# Interface mutations in a minibinder against 6-carboxy-5,6,7,8-tetrahydropterin synthase

The target is 6-carboxy-5,6,7,8-tetrahydropterin synthase from Lactobacillus.

Target sequence: MTKYHTYIFTTYLNASHAIRWIKGTGQAHPHTYEIRYSFHLNKDKLIQFNEIEEAIEKILKPFNNQFLNEVKPFDKTNPTLENLTNFLCDSFSEELEKANCSLDEISVSESPMRTYKITLN

Starting binder sequence: QRLEDVDVDELQALLDGEVILVLVVDGEPVDIIEADYTPSVERKDDALIVTATKGDTVFVFTAPVTEFSSLDVEVEEDEDGNTWVILDFIRIQ

Co-folded model of the target and the binder:
Amino acid sequence: MTKYHTYIFTTYLNASHAIRWIKGTGQAHPHTYEIRYSFHLNKDKLIQFNEIEEAIEKILKPFNNQFLNEVKPFDKTNPTLENLTNFLCDSFSEELEKANCSLDEISVSESPMRTYKITLN
Amino acid sequence: QRLEDVDVDELQALLDGEVILVLVVDGEPVDIIEADYTPSVERKDDALIVTATKGDTVFVFTAPVTEFSSLDVEVEEDEDGNTWVILDFIRIQ
Repeated sequence: MTKYHTYIFTTYLNASHAIRWIKGTGQAHPHTYEIRYSFHLNKDKLIQFNEIEEAIEKILKPFNNQFLNEVKPFDKTNPTLENLTNFLCDSFSEELEKANCSLDEISVSESPMRTYKITLN
Repeated sequence: QRLEDVDVDELQALLDGEVILVLVVDGEPVDIIEADYTPSVERKDDALIVTATKGDTVFVFTAPVTEFSSLDVEVEEDEDGNTWVILDFIRIQ
């Protein structure tokens, strides 16, 4: 049996958004997004997990406590749960690769009832 | 229509094909699922569950009968010919 070693981290983003749709722009709604992401090491090199966490927080900082519709790229891209999750997937993957890690999965929940998940591979 | 009376097979039939799905609560949109997702509906544990998948991605929306009294469904076509299915879940008052 092959063992695969995966690290699972959790972080949060507080933001509001309004959905643009066929009838116009909806009302702004605040959320605390729960972001879970799992990754593995590509090499035997030591990784300082606090550096990973700091890099991830730098990605989130421009959005935290903001109205997403006014922050790039969501000033043009609809700030749906799926688009937010895809953006974070790409951004987290890029930072993890710099640390010789690969993202395995990311999920973003805007409430206990609504979760969007991306599994890589 | 009352949420507990929604015919899941009839609702699923509206979602078959390439549709843009809008999830709405009390007339306010909360999410949009694009037409390249495969949506499905099921009833489980006194809730209507809407799931949409595209390759490695999964979206889930759960509407319990303890929170929502009814579901209003609209089907609209935009100027580009895309079909929009709007699911408006009405909260219990």

All structures and binding effects described here are computed predictions that only experiment could confirm.

## Contacts around target K23, R114 and E82

The first mutant carries E76->R in binder strand 6, where E76 only grazes target I22 and K23. Binding under this mutation is predicted to be preserved. R76 rests against both residues but brings its positive charge close to K23, so repulsion may cancel the added contact. The starting design remains the running best.

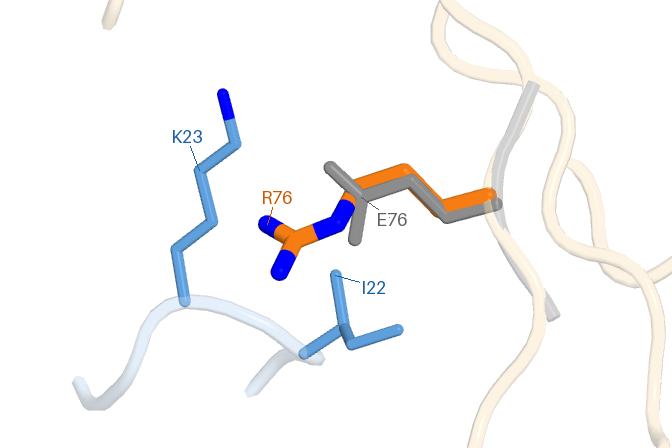
E76->R is shown beside target I22 and K23, with the old side chain in gray, the new one in orange and target residues in blue. In every panel, a dashed line is a polar contact in that particular model; the text goes by what most predictions agree on, which may be fewer bonds.

In V30->W/E74->L, the strand 2 valine being replaced lies against target R114, and the strand 6 glutamate forms a salt bridge with target K23. Carrying both mutations, the binder is expected to bind like the running best, and neither is kept. W30 reaches target H29 and H31 as well as R114, while L74 gives up the salt bridge. A gain and a loss may balance, or both may be minor.

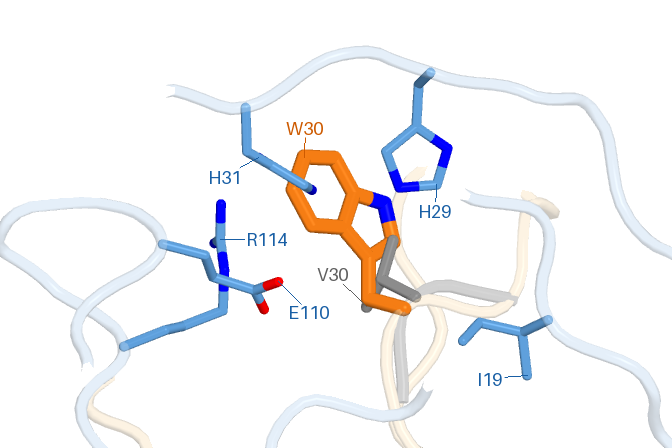
V30->W is shown with target H29, H31 and R114.

I33->K replaces a strand 2 residue in marginal contact with target E82. If it is introduced, the computed verdict for binding is no change, so I33 stays. K33 forms a salt bridge with E82, but the binder shifts, separating its I32 from target W21 and breaking the hydrogen bond from its Y37 to target Y116. These losses may offset the new charge pair.

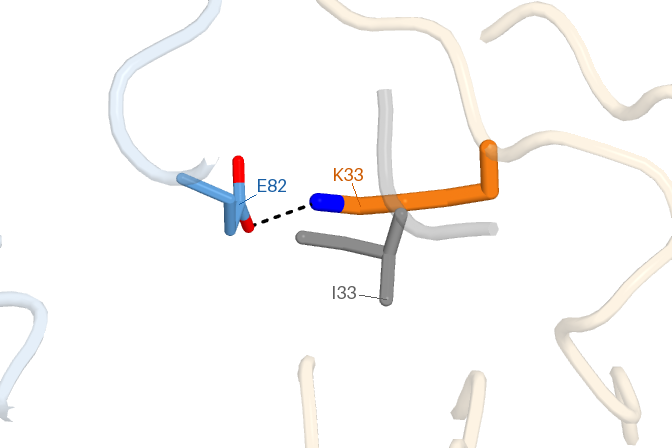
I33->K is shown with target E82.

## Pairing with the target strand

E34->D/V60->I alters a loop residue that skims target E82 and a strand 5 residue whose backbone hydrogen-bonds to that of target T115. For this mutant, predicted binding persists essentially unchanged, and the pair is set aside. Both contacts stay as they were, as might be expected of conservative replacements that depend little on the side chain.

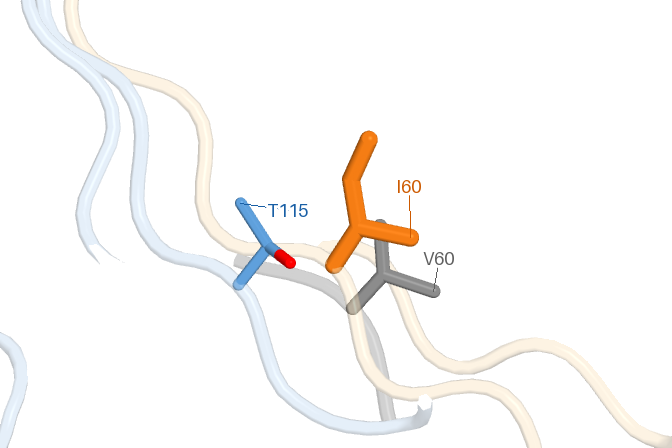
V60->I is shown with target T115.

R2->E/V60->E changes the same partner of target T115, along with a loop arginine that has no lasting target contact. Its modelled binding is on par with that of the running best, which is retained. Neither glutamate engages the target consistently. The contacts do not explain why losing the backbone bond at position 60 costs so little.

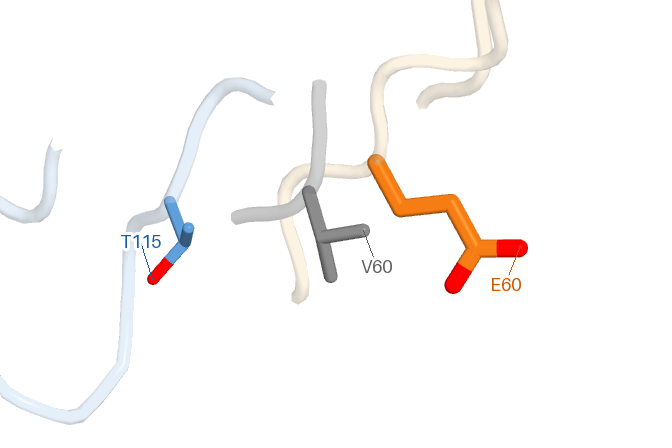
V60->E is shown with target T115.

In D56->N/F61->M, the loop aspartate lies against target T119 and pairs with its backbone, while the strand 5 phenylalanine rests on target R114. Predicted binding under these mutations is greatly improved, and the mutant becomes the running best. N56 keeps the pairing and adds hydrogen bonds to the T119 backbone and to target N121. M61 still covers R114, and binder K54 gains a salt bridge with target E82. Unlike a carboxylate, an amide can donate hydrogen bonds, which may suit this end of the strand, although neither mutation is tested alone.

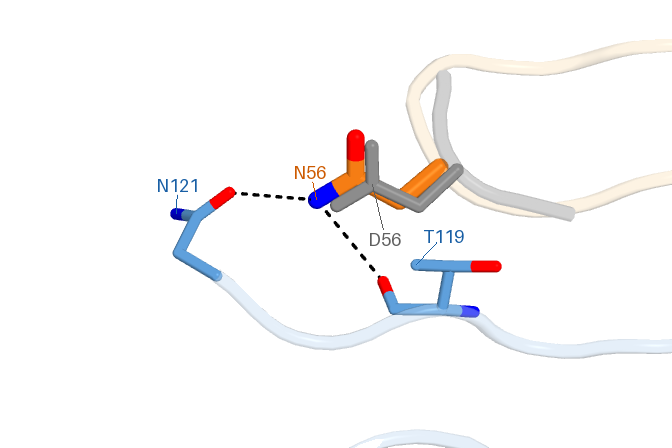
D56->N is shown with target T119 and N121.

## Target L81 and the I22–K23 loop

D31->A removes a strand 2 carboxylate that, in the running best, touches target L81 and hydrogen-bonds to its backbone while sitting near the like charge of target E110. With alanine here, the binder is predicted to bind worse than the running best, so D31 stays. A31 merely brushes target I19, and the bridge from binder K54 to target E82 disappears. The polar contact of the aspartate appears to be worth more than relief from repulsion.

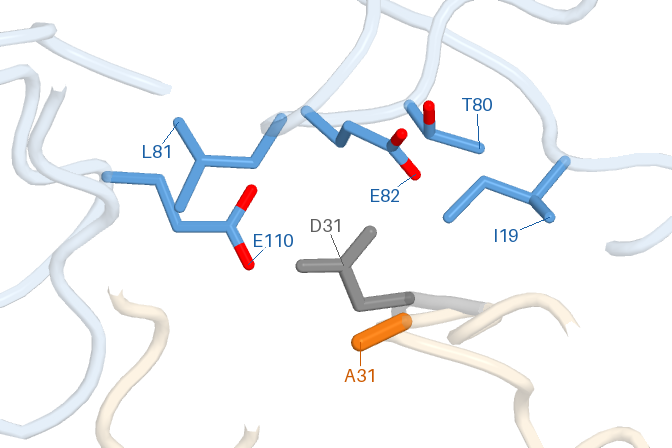
D31->A is shown with target I19, L81, E82 and E110.

D31->T/D78->W replaces that same partner of target L81 and a strand 6 aspartate at the fringe of target I22. The computed verdict for binding is severe impairment, and both mutations are dropped. T31 has only faint contact with target T80 and L81, without the hydrogen bond. W78 settles on I22, but binder W84 leaves target W21 and binder F68 leaves target M113. Losing D31 probably contributes, and the bulky tryptophan may also disturb its neighbors.

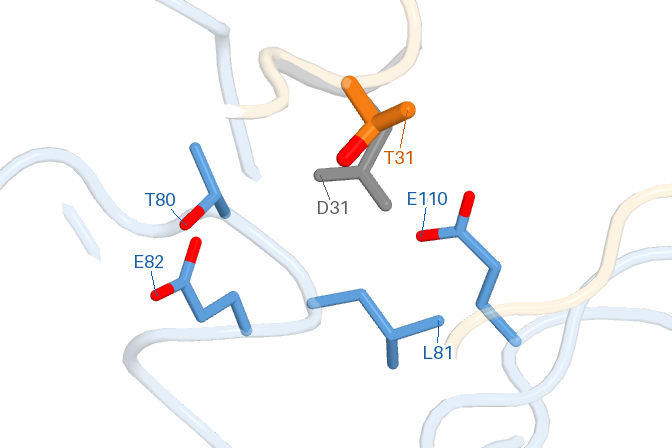
D31->T is shown with target T80, L81, E82 and E110.

E74->L/D78->A removes two strand 6 acids, one bridged to target K23 and the other just reaching target I22. For this mutant, modelled binding deteriorates, and the running best stands. L74 and A78 make only glancing contact with those residues. The lost salt bridge is the likeliest cause, which would suggest that W30 compensated for it in the earlier L74 mutant, though a cost from A78 cannot be excluded.

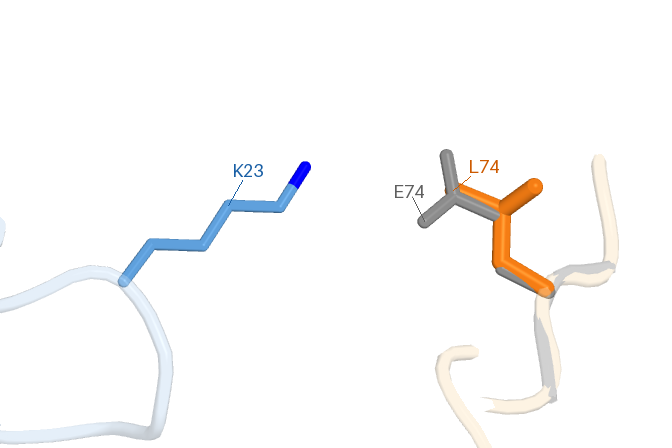
E74->L is shown with target K23.

## Target K117, R114 and the W21 loop

V58->E/E67->V changes a strand 5 valine paired with the backbone of target K117 and a loop glutamate lying on target M113. Its predicted binding is stronger than that of the running best, and both mutations are carried forward. E58 keeps the backbone bond and adds a salt bridge to K117, while V67 offers M113 a nonpolar surface. Each side chain now matches its neighbor chemically, so either could account for the gain.

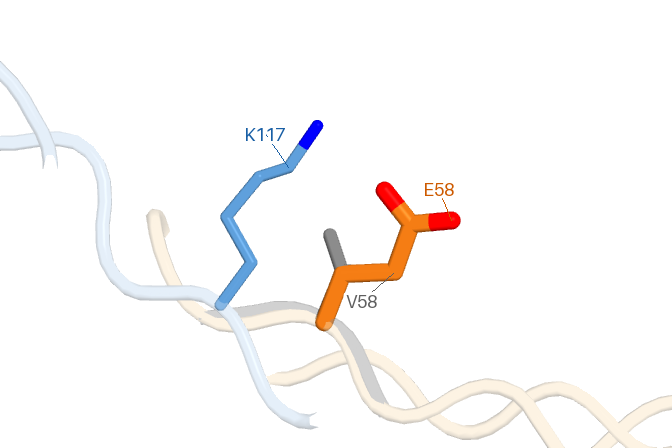
V58->E is shown with target K117.

In V25->E/I32->V, the strand 1 valine scarcely reaches target R114, and the strand 2 isoleucine sits against target I19 and W21. Binding under this pair is computed to be improved, making it the running best. E25 forms a salt bridge with R114, whereas the smaller V32 has only light contacts, including I19, W21 and target T80. The new charge pair is a plausible source of the benefit, but its effect is not isolated.

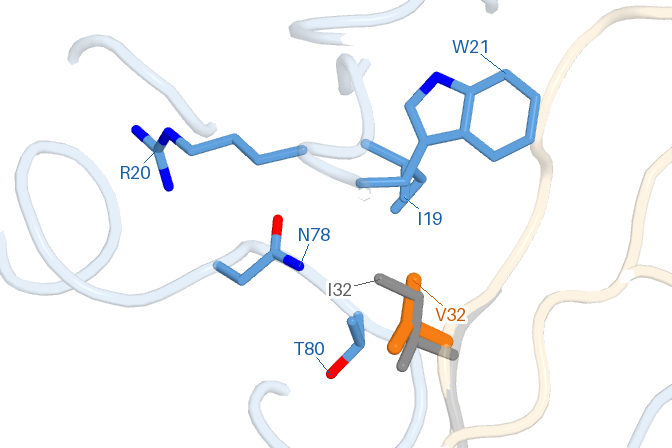
I32->V is shown with target I19, R20, W21, N78 and T80.

D31->K/E76->R reverses two charges, at the aspartate bonded to the target L81 backbone and the glutamate bordering target I22 and K23. Carrying these mutations, the binder is predicted to bind far worse than the running best, and they are discarded. The complex cannot be placed reliably, so no new contacts can be described. Because R76 alone was tolerated earlier, suspicion falls on K31, even though a lysine might seem to complement target E110.

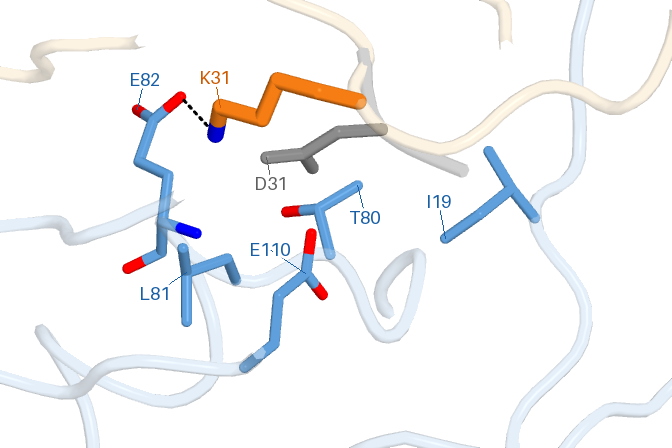
D31->K is shown with target T80, L81, E82 and E110.

P29->W/V30->Q alters adjacent strand 2 residues: the proline nestles among target I19, W21 and G26, and the valine meets target R114. If both are introduced, the expected result is a large impairment of binding, so neither is kept. W29 contacts W21, Q30 hydrogen-bonds to R114, and backbone hydrogen bonds form to target H29 and H17. However, binder V22 and V24 lose W21, and binder E28 loses its bond to the target Q27 backbone. The large indole may displace a fit that the compact proline allows.

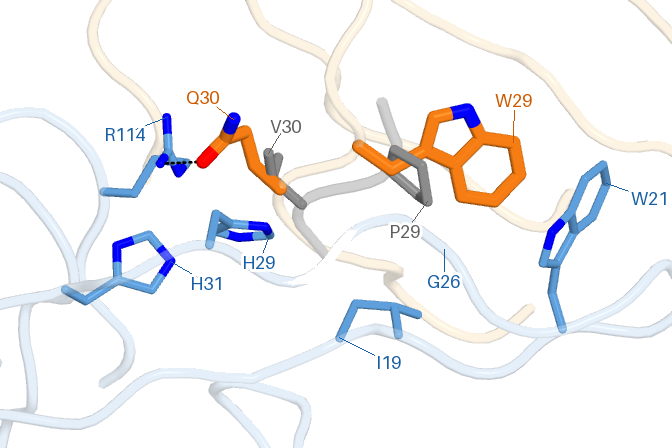
P29->W and V30->Q are shown with target I19, W21, G26, H29 and R114.

## The surface around target Y116 and E82

Y37->L/E58->D replaces a loop tyrosine resting on target Y116 and shortens the glutamate bridged to target K117. For this mutant, binding is predicted to deteriorate, and the running best is unchanged. D58 retains both the backbone bond and the salt bridge, but L37 makes no sustained target contact, and binder D78 loosens from target I22. Loss of the aromatic contact with Y116 seems the more likely cause.

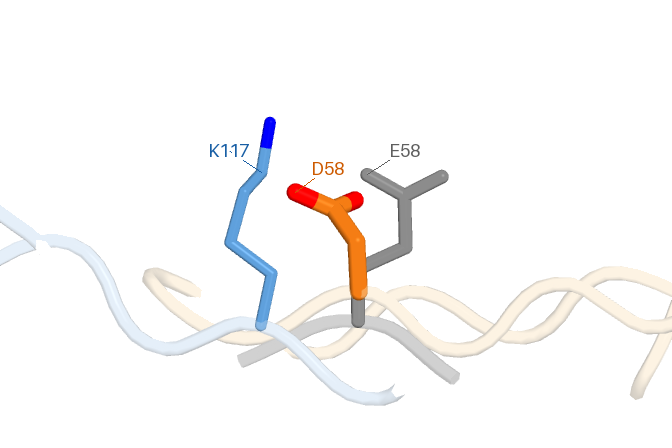
E58->D is shown with target K117.

I33->R/I86->M changes the isoleucine at the edge of target E82 and a strand 7 isoleucine lying on target W21. Its computed binding is comparable to that of the running best, so it is not adopted. R33 forms a salt bridge with E82 and reaches target Y116, while M86 maintains the W21 contact. As with lysine, a charge pair from position 33 brings no evident benefit, perhaps because it only repays the cost of shedding water.

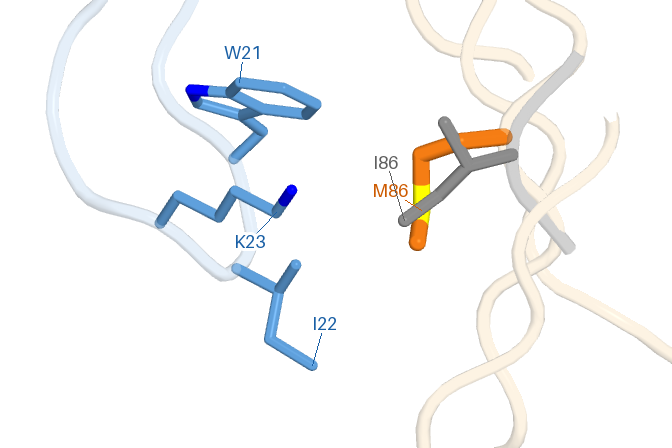
I86->M is shown with target W21, I22 and K23.

I33->W places a large aromatic residue at the same position, where isoleucine hardly meets target E82. Modelled binding under this mutation is impaired, and I33 is again retained. W33 finds no stable partner on the target. The contacts do not explain the decline, although the ring may fit poorly within the binder.

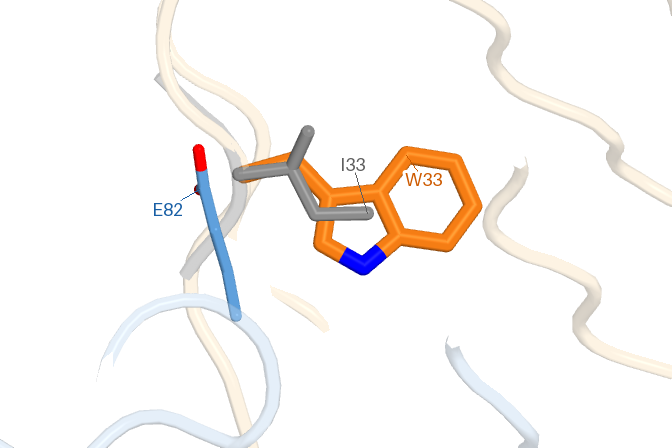
I33->W is shown with target E82.

T57->A trims a strand 5 threonine that hydrogen-bonds to target Y116 and lies against both Y116 and target I118. Carrying alanine, the binder is predicted to bind better than the running best and takes its place. A57 keeps only the Y116 packing, and binder D31 loses its hydrogen bond to target L81. No added contact accounts for the gain; a smaller side chain may let the paired strands settle more comfortably.

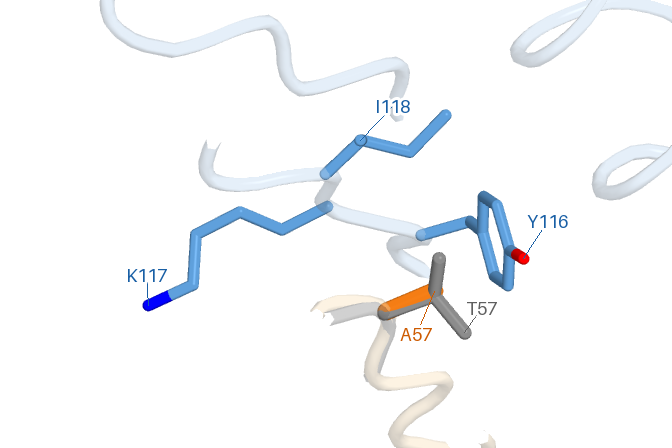
T57->A is shown with target Y116, K117 and I118.

## Around target R114 and E110

M61->Q puts an amide in place of the strand 5 methionine that covers target R114. The computed verdict for binding is no appreciable change, and M61 stays. Q61 keeps that contact and adds a hydrogen bond to R114, while binder P64 comes against target M113. The new bond may simply replace one that these groups would otherwise make with water.

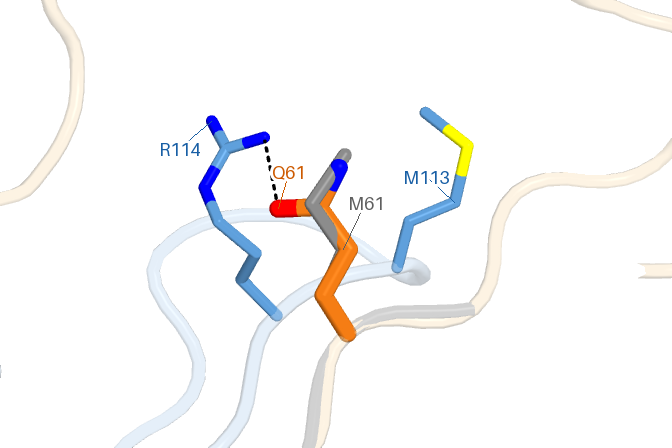
M61->Q is shown with target M113 and R114.

In D31->P/E58->D, the aspartate being replaced now sits near acidic target E82 and E110, and the glutamate pairs with the target K117 backbone. For this mutant, predicted binding deteriorates sharply, and it is rejected. P31 lies against target R114, and D58 preserves the backbone bond. Proline lacks a backbone NH and may distort strand 2, though D58 also appeared in an earlier mutant with weaker predicted binding and could share the cost.

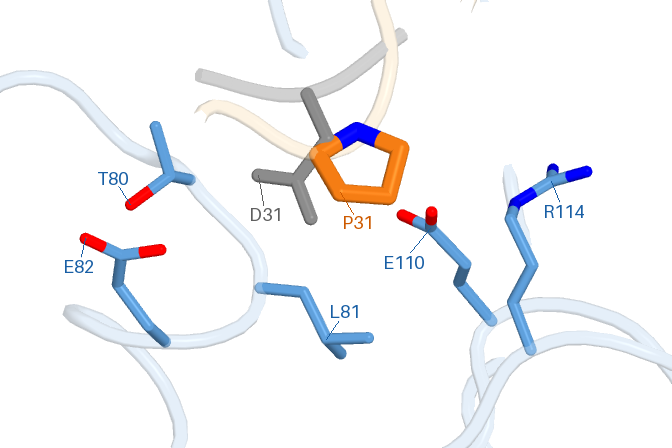
D31->P is shown with target E82, E110 and R114.

## The complete interface

The best design overall is the one obtained with T57->A. Relative to the start it carries V25->E/I32->V/D56->N/T57->A/V58->E/F61->M/E67->V. Its predicted binding is far better than that of the starting design, and its interface is modelled with confidence.

Final binder sequence: QRLEDVDVDELQALLDGEVILVLVEDGEPVDVIEADYTPSVERKDDALIVTATKGNAEFVMTAPVTVFSSLDVEVEEDEDGNTWVILDFIRIQ

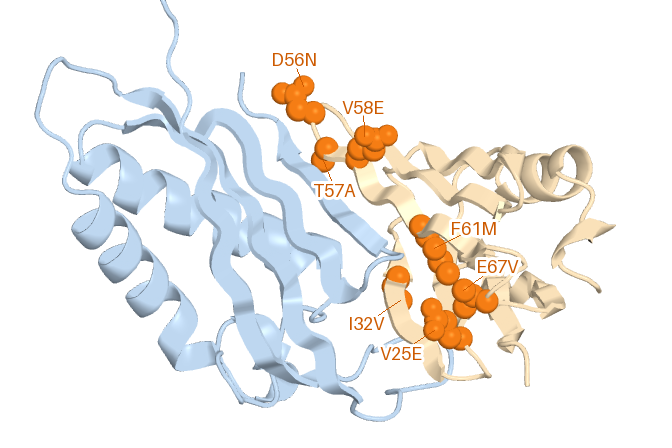
The whole final complex is shown with the target in pale blue, the binder in pale orange and the side chains that differ from the start as orange spheres.

The predictions favor a binder whose positions 56, 58, 60 and 62 pair through the backbone with target T119, K117, T115 and M113. Along this edge, the preferred combination has an amide at binder position 56, a small residue at 57, glutamate at 58 and methionine or glutamine at 61. Aromatic Y37 and F59 meet target Y116, and nonpolar V67 and F68 meet target M113. Binder E25 and E74 supply salt bridges to target R114 and K23, whereas the bridge from E58 to K117 does not persist in the final model. Of the retained mutations, only T57->A is tested alone.

Target W21 anchors the other main patch, where the predictions favor nonpolar side chains at binder positions 22, 24, 84 and 86 and a compact proline at 29. They also favor keeping binder D31 despite its acidic neighbors: every mutant replacing it fares worse, and its bond to target L81, absent from the final model, is unlikely to be the whole reason. They argue against tryptophan at binder position 33 and, on the evidence of paired mutations, against tryptophan at 29 or 78 and leucine at 37. An extra salt bridge from position 33 or hydrogen bond from position 61 brings no predicted gain in binding.